# Fitting a minibinder to a Fido domain

The starting design is a 68-residue minibinder with two main helices, and it has no reliably predicted resting place on its target, a Fido domain-containing protein from Aurantimonadaceae. All structures and binding outcomes here are computer predictions, not measurements.

Target: MGSRLVPLDKWVVLALHADQLAHFGGAPGLRDEGLLASAVARVGNRLLDGGRAVSLSELAASLAFGIIRNHAFIDGNKRTSLAAALVFLEANGKALRSCDDDLLRTWLDLAAGDLSEQDLARWLEPRLAPLDGRGDDAGD

Starting design: MKSLIEKMDPELRGVLEGWPELPEAVKNAEELKKKIPGLTSEEATKELLKIRKPAYKKYMKRREKERR

A model of the two together, with the target as the first chain:
């Protein structure tokens, strides 16, 4: 039985953005509603076009890259991009296993334009593990 | 010594402190979607901040006690 992917829609991304503002402050608002809609649509469009060949890593990377590349928010695009990727992976049953420094460096490189969407997907892929408490017997 | 990465972007590092929690973020998004389907980002942020600032304070208090 195949699981269906759970995409993050615009509303989840907005909620995550507000969470980051609650944590660290920053100006609310979008530079353009279309930029946010476009960033979020990347995931849904890829699911419709190539769900058989599209990995969870590629979808998470597309979402994160879209949020940062489009720079849709006034503040908090980096924070929101990372939070969205983590929440997307967790909603789809995966944990990202990385030391904090490597993860932060990767997102800083993404934000600086030094890491492509494809590079991010390749970085994510070997670092995904099943969330604990489900069919994963590697956890003893 | 802590890594240089910890000093490069303290706001980005803050995401890793485990906030927001996945179930609560999804719940808040569902409530927002039902409440204001045509909202602007500013309106959505206002509504969410009414809930999330107090929840963040509670989260930080609980986290400090659990670190002990």
């Amino acid at each position: 039985m195949g699981s269906r992917l759970v995409p993050l829609d615009k509303w989840v991304v907005l909620a995550l953005h507000a969470d980051q503002l609650a944590h660290f402050g920053g100006a609310p608002g979008l530079r353009d509603e279309g930029l946010l809609a476009s960033a979020v649509a990347r995931v849904g469009n890829r699911l419709l076009d190539g769900g058989r060949a599209v990995s969870l890593s590629e979808l998470a990377a597309s979402l994160a890259f879209g949020i940062i590349r489009n720079h849709a928010f006034i503040d908090g695009n980096k924070r929101t991009s990372l939070a969205a990727a983590l929440v997307f992976l967790e909603a789809n049953g995966k944990a990202l296993r990385s030391c904090d420094d490597d993860l932060l460096r990767t997102w800083l490189d993404l934000a600086a334009g030094d890491l492509s969407e494809q590079d991010l997907a390749r970085w994510l892929e070997p670092r995904l593990a099943p969330l604990d408490g489900r069919g994963d017997d590697a956890g003893d | 010594m802590k890594s240089l990465i910890e000093k490069m972007d303290p706001e980005l590092r803050g995401v890793l402190e485990g906030w927001p929690e996945l179930p609560e973020a999804v719940k808040n998004a569902e409530e927002l979607k039902k409440k204001i389907p045509g909202l602007t980002s500013e309106e959505a942020t206002k509504e969410l901040l009414k809930i999330r600032k107090p929840a963040y304070k509670k989260y930080m208090k609980r986290r400090e006690k659990e670190r002990r």

Each design makes one change to the running best, initially the starting design, and is compared with it. Changes always refer to binder residues.

## The two helices and the opening loop

Is L32F, in helix 1 where L32 has no dependable target partner, a help, a hindrance or neither? A hindrance, by prediction. The binder still has no clear pose, so no contact explains why the aromatic ring fares worse than leucine.

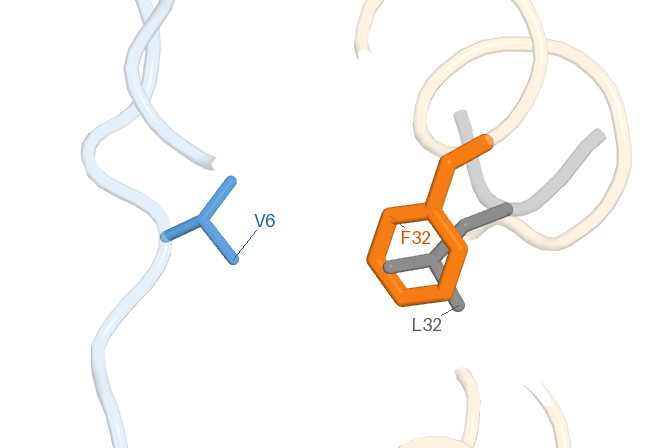
L32F near target V6, with the old binder overlaid on the new pose, the old side chain gray, the new one orange and target residues blue. Dashes in these pictures mark polar contacts in a single prediction; the discussion ignores those that don't recur across predictions.

R52, in helix 2, also has no established partner, so would you regret ordering R52Y? Probably, as predicted binding gets worse. Tyrosine trades a positive charge for a ring, and the binder's placement remains uncertain.

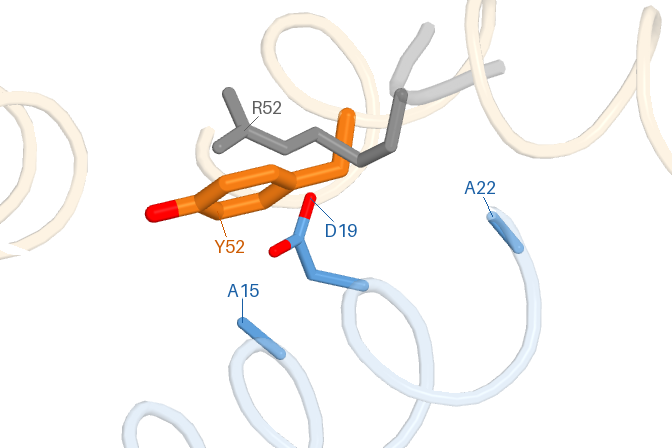
R52Y with target A15, D19 and A22.

Does R52W, a larger ring in place of the same arginine, leave binding intact? No, it impairs predicted binding, again without a reliable pose. Both aromatic replacements lose ground, suggesting that arginine's charge or flexibility is useful here.

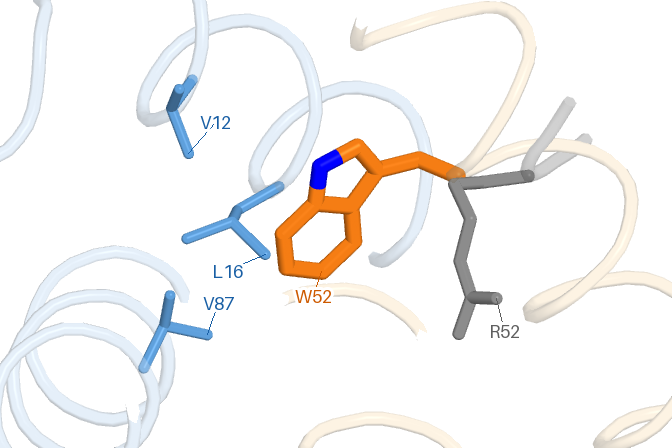
R52W with target V12, L16 and V87, the old binder overlaid on the new pose.

How would binding shift with A25K, at a helix 1 alanine with no known contacts? It is expected to weaken. A long, charged side chain replaces a tiny one, but the pose is too uncertain to show why that matters.

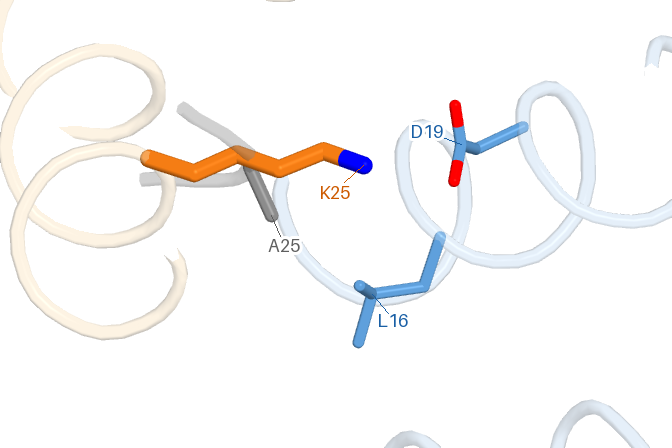
A25K with target L16 and D19.

What is the verdict on K33A, which trims a helix 1 lysine that has no defined partner? The prediction counts it a hindrance. The binder remains unsettled, so the loss cannot be traced to a contact.

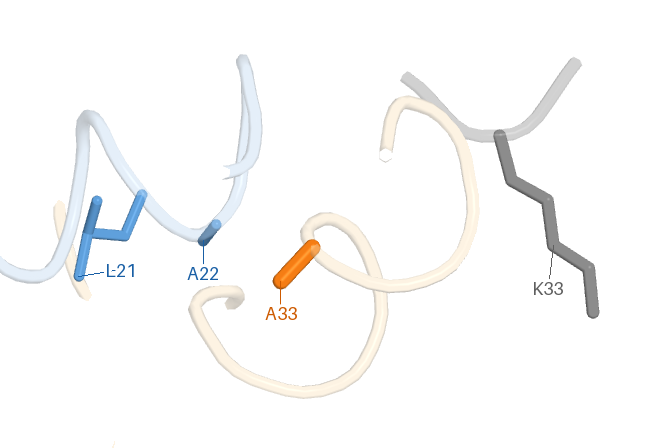
K33A with target L21 and A22, the old binder overlaid on the new pose.

Would A29K, at another helix 1 alanine without assigned contacts, be a regrettable order? Probably, since computed binding declines. No trustworthy pose emerges to explain this, and the starting design remains the running best.

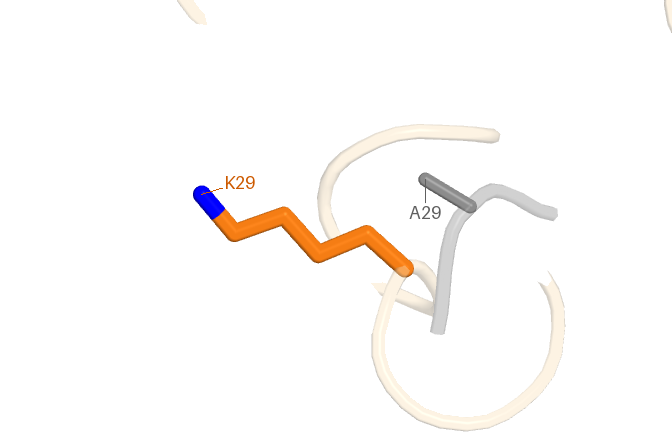
A29K, with the old binder overlaid on the new pose and no target residue close enough to draw.

Does binding survive K7M, in the opening loop where K7 has no identifiable partner? Yes, and it is predicted to improve. The binder now takes a defined pose, although M7 makes no lasting target contact. The benefit may be indirect, perhaps through how the uncharged methionine settles the loop against the rest of the binder. K7M is carried forward.

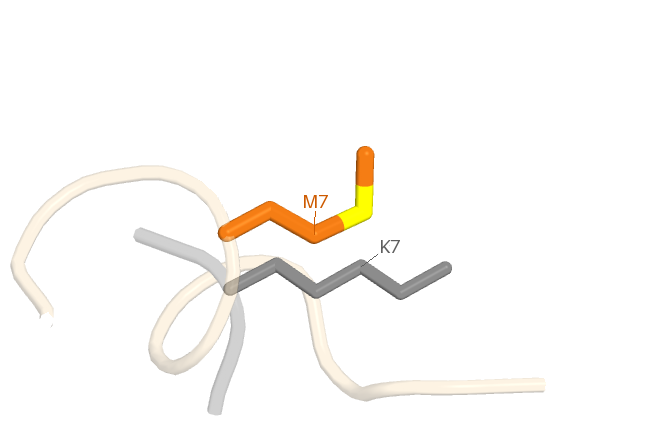
K7M, with no target residue close enough to draw.

## Helix 1 and the loop after it

Binder L12, in helix 1, nestles against target K78, L82, L104 and L108, so how would binding move with L12H? It is predicted to weaken sharply, and the defined pose disappears. The target's three leucines and the carbon stem of its lysine form a greasy patch, which probably suits leucine much better than histidine's polar ring.

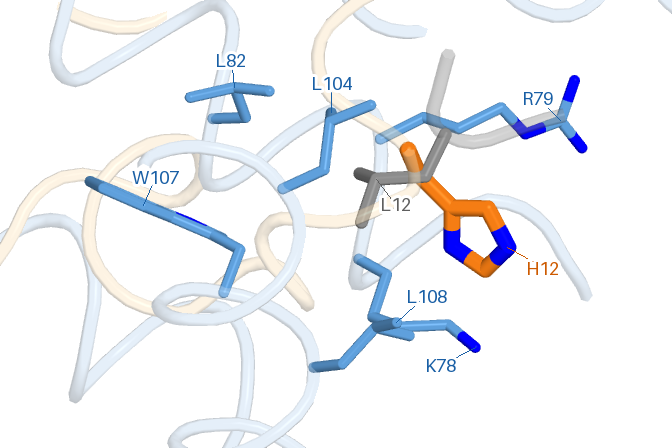
L12H overlaid on the earlier design's pose, with target K78, R79, L82, L104, W107 and L108.

Does I36A help, hinder or do neither, given that this loop isoleucine only grazes target W11? It helps, in the prediction. A36 grazes W11 too, while binder A29 moves its contact from target A15 to W11. Helix 1 may sit a little differently, though the contacts at position 36 do not explain the gain. I36A joins the running best.

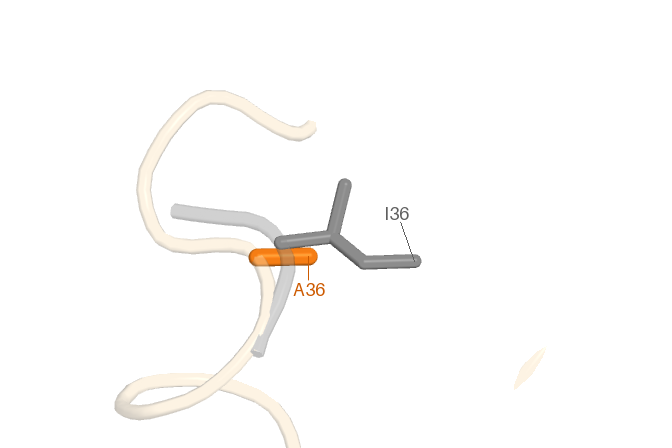
I36A, with no target residue close enough to draw.

Binder W19, in helix 1, lies against target L86, V87 and E90, so is W19F an order to regret? No, it improves predicted binding. F19 keeps L86 and E90 and gives up V87. The smaller ring may fit this surface more comfortably, even though it touches less of it. W19F is kept.

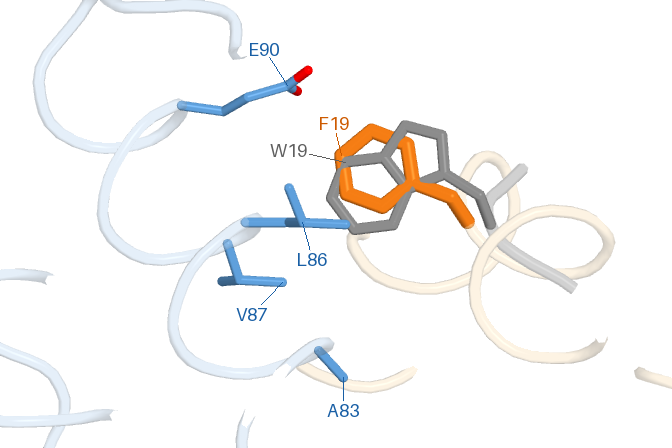
W19F with target A83, L86, V87 and E90.

Binder L32 now rests on target W11, so does L32D leave binding intact? No, predicted binding falls steeply and the binder loses its clear placement. A short, charged aspartate is probably a poor cover for tryptophan's broad nonpolar face. Greasiness alone may not suffice either, since phenylalanine fared worse than leucine in the starting design.

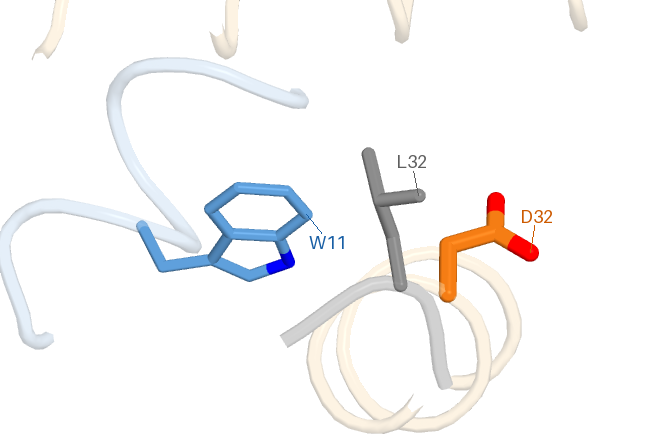
L32D with target W11.

What would happen to binding with V15I, where the helix 1 valine sits against target R79, L82 and A83? It would likely weaken, according to the prediction. I15 keeps all three partners and adds target Q20, and binder L12 picks up target R79. More contact need not mean a better fit: the extra carbon may crowd a space that valine already fills.

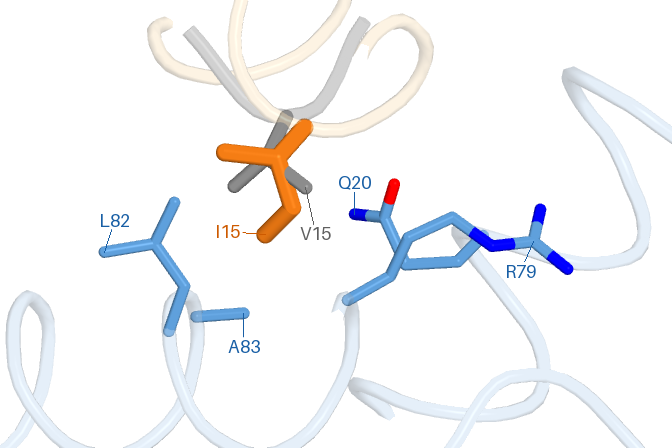
V15I with target Q20, R79, L82 and A83.

## Helix 2 and the loops

Binder Y56, in helix 2, leans on target H23, so is Y56K a help, a hindrance or neither? It is a predicted hindrance. K56 finds no steady partner, and the binder's I5 and L49 lose target L108 and L21, respectively. In helix 1, A25 switches from target D19 to A15, while L22 gains target D19 and A29 gains target V12. The tyrosine ring probably helps position the binder in a way flexible lysine cannot.

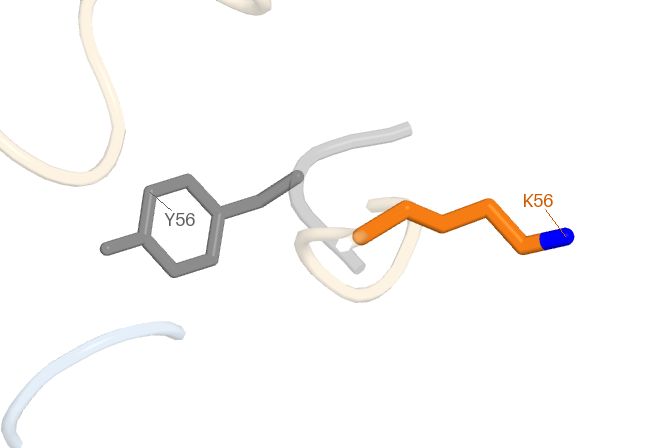
Y56K, with the old binder overlaid on the new pose and no target residue close enough to draw.

Would you regret A36S, at the loop alanine that just brushes target W11? Not really, as predicted binding is about the same. Serine brushes W11 as well, and binder I5 loses target L108 at no evident cost. The running best keeps alanine.

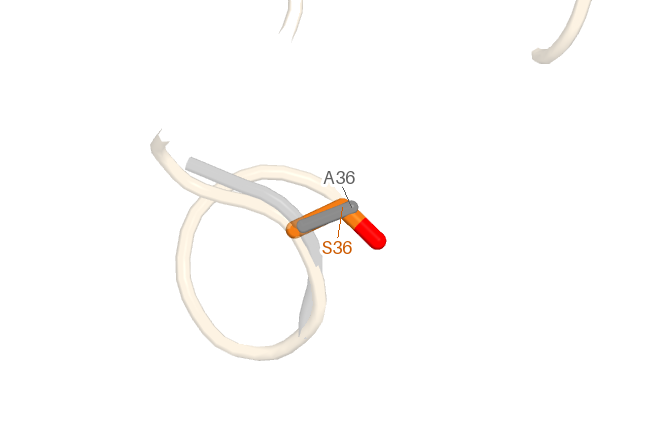
A36S, with no target residue close enough to draw.

Does binding hold up under A36W, which puts a bulky ring at that same glancing contact? Yes, it is essentially untouched in the prediction. W36 still only skims target W11, and binder L49 loses target A22. Since alanine, serine and tryptophan fare alike, size alone is unlikely to explain isoleucine's poorer showing. Alanine stays.

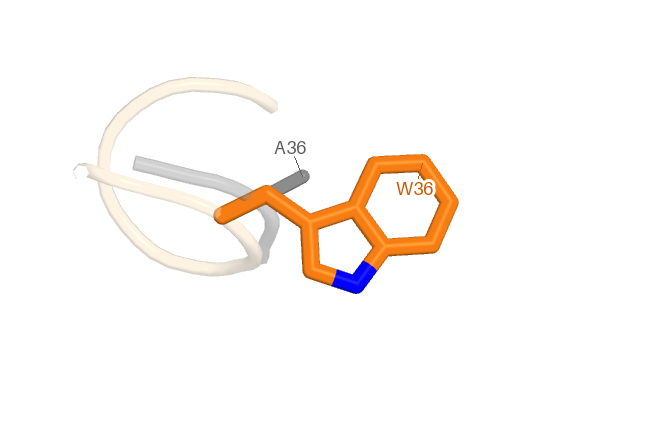
A36W, with no target residue close enough to draw.

How would binding respond to K2H, at an opening-loop lysine with no persistent target contact? It is not expected to shift appreciably. Histidine finds no regular partner either, so this position probably contributes little. The change is not kept.

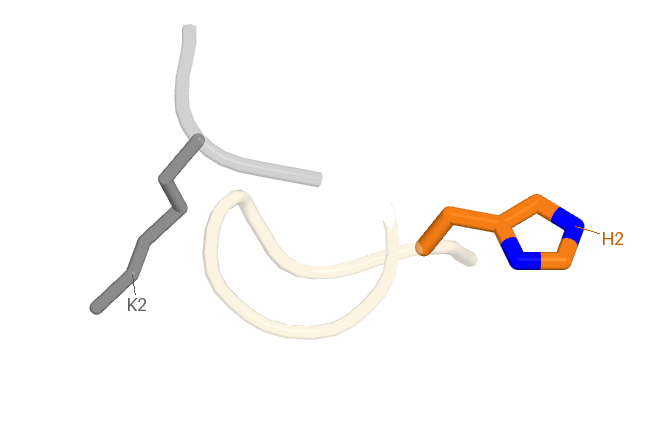
K2H, with the old binder overlaid on the new pose and no target residue close enough to draw.

## The middle of helix 1

What is the verdict on E21M, where binder E21 has no stable hold on the target? A help, as modelled. M21 lightly touches target D19, and binder Y56 now both packs against D19 and hydrogen bonds to it. Removing a negative charge near this aspartate may ease repulsion and let the tyrosine settle in. E21M is carried forward.

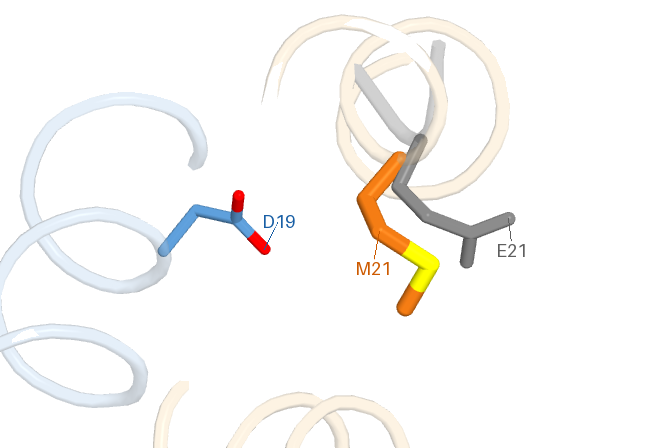
E21M with target D19.

Is P20S, at a neighboring proline that keeps no contact with the target, something to regret ordering? Not really, because computed binding hardly changes. Serine gains no lasting partner, and proline's rigidity appears to matter little here. The running best keeps P20.

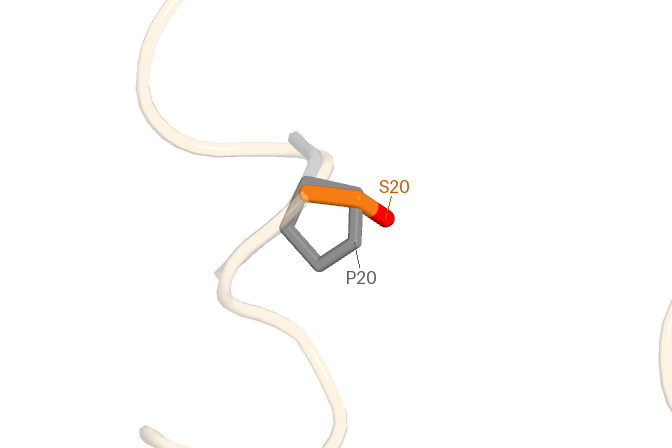
P20S, with no target residue close enough to draw.

## The complex as a whole

The best design overall carries K7M+W19F+E21M+I36A. It is predicted to bind far better than the starting design, with a well-defined interface.

Best design: MKSLIEMMDPELRGVLEGFPMLPEAVKNAEELKKKAPGLTSEEATKELLKIRKPAYKKYMKRREKERR

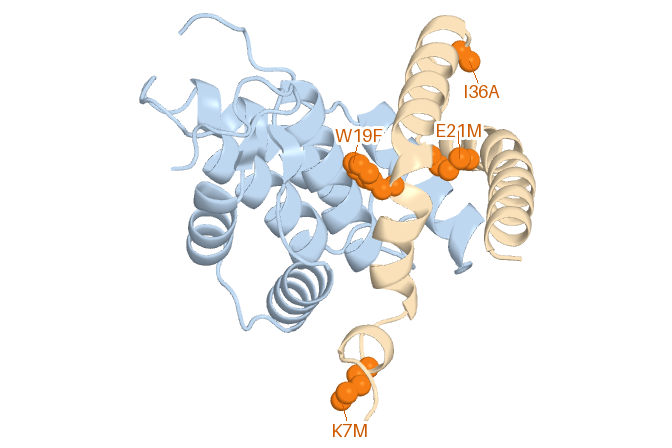
The final complex, with the target pale blue, the binder pale orange and side chains that differ from the start as orange spheres.

## What this target wants from a binder

The predictions favor nonpolar side chains of the right size along helix 1. That means leucine at binder position 12 for the patch around target L82, L104 and L108, compact valine at 15 against target L82 and A83, phenylalanine at 19 beside target L86, and leucine at 32 on target W11. The binder's L16, L22, L48 and L49 extend this packing, although no design tests them.

Polar pairings complete the modelled interface. Target D19 takes a salt bridge from binder R52 and a hydrogen bond from binder Y56, whose ring also meets target H23. Uncharged methionine is favored over glutamate nearby at binder position 21. Binder K33 pairs with target D9, and the binder's untested D9 and E11 pair with target K78 and R79, respectively. Binder S41, also untested, hydrogen bonds to target K10 and E33.

Above all, the predictions argue against histidine at binder position 12 and aspartate at 32. They also disfavor extra bulk at 15 and lysine at 56. Rings at 32 or 52, lysine at 25 or 29 and alanine at 33 fare worse too, though only the unsettled starting design tests them.

At the margins, the predictions prefer methionine to lysine at binder position 7 and alanine to isoleucine at 36, where serine and tryptophan do about as well as alanine. Positions 2 and 20 each tolerate the change tried.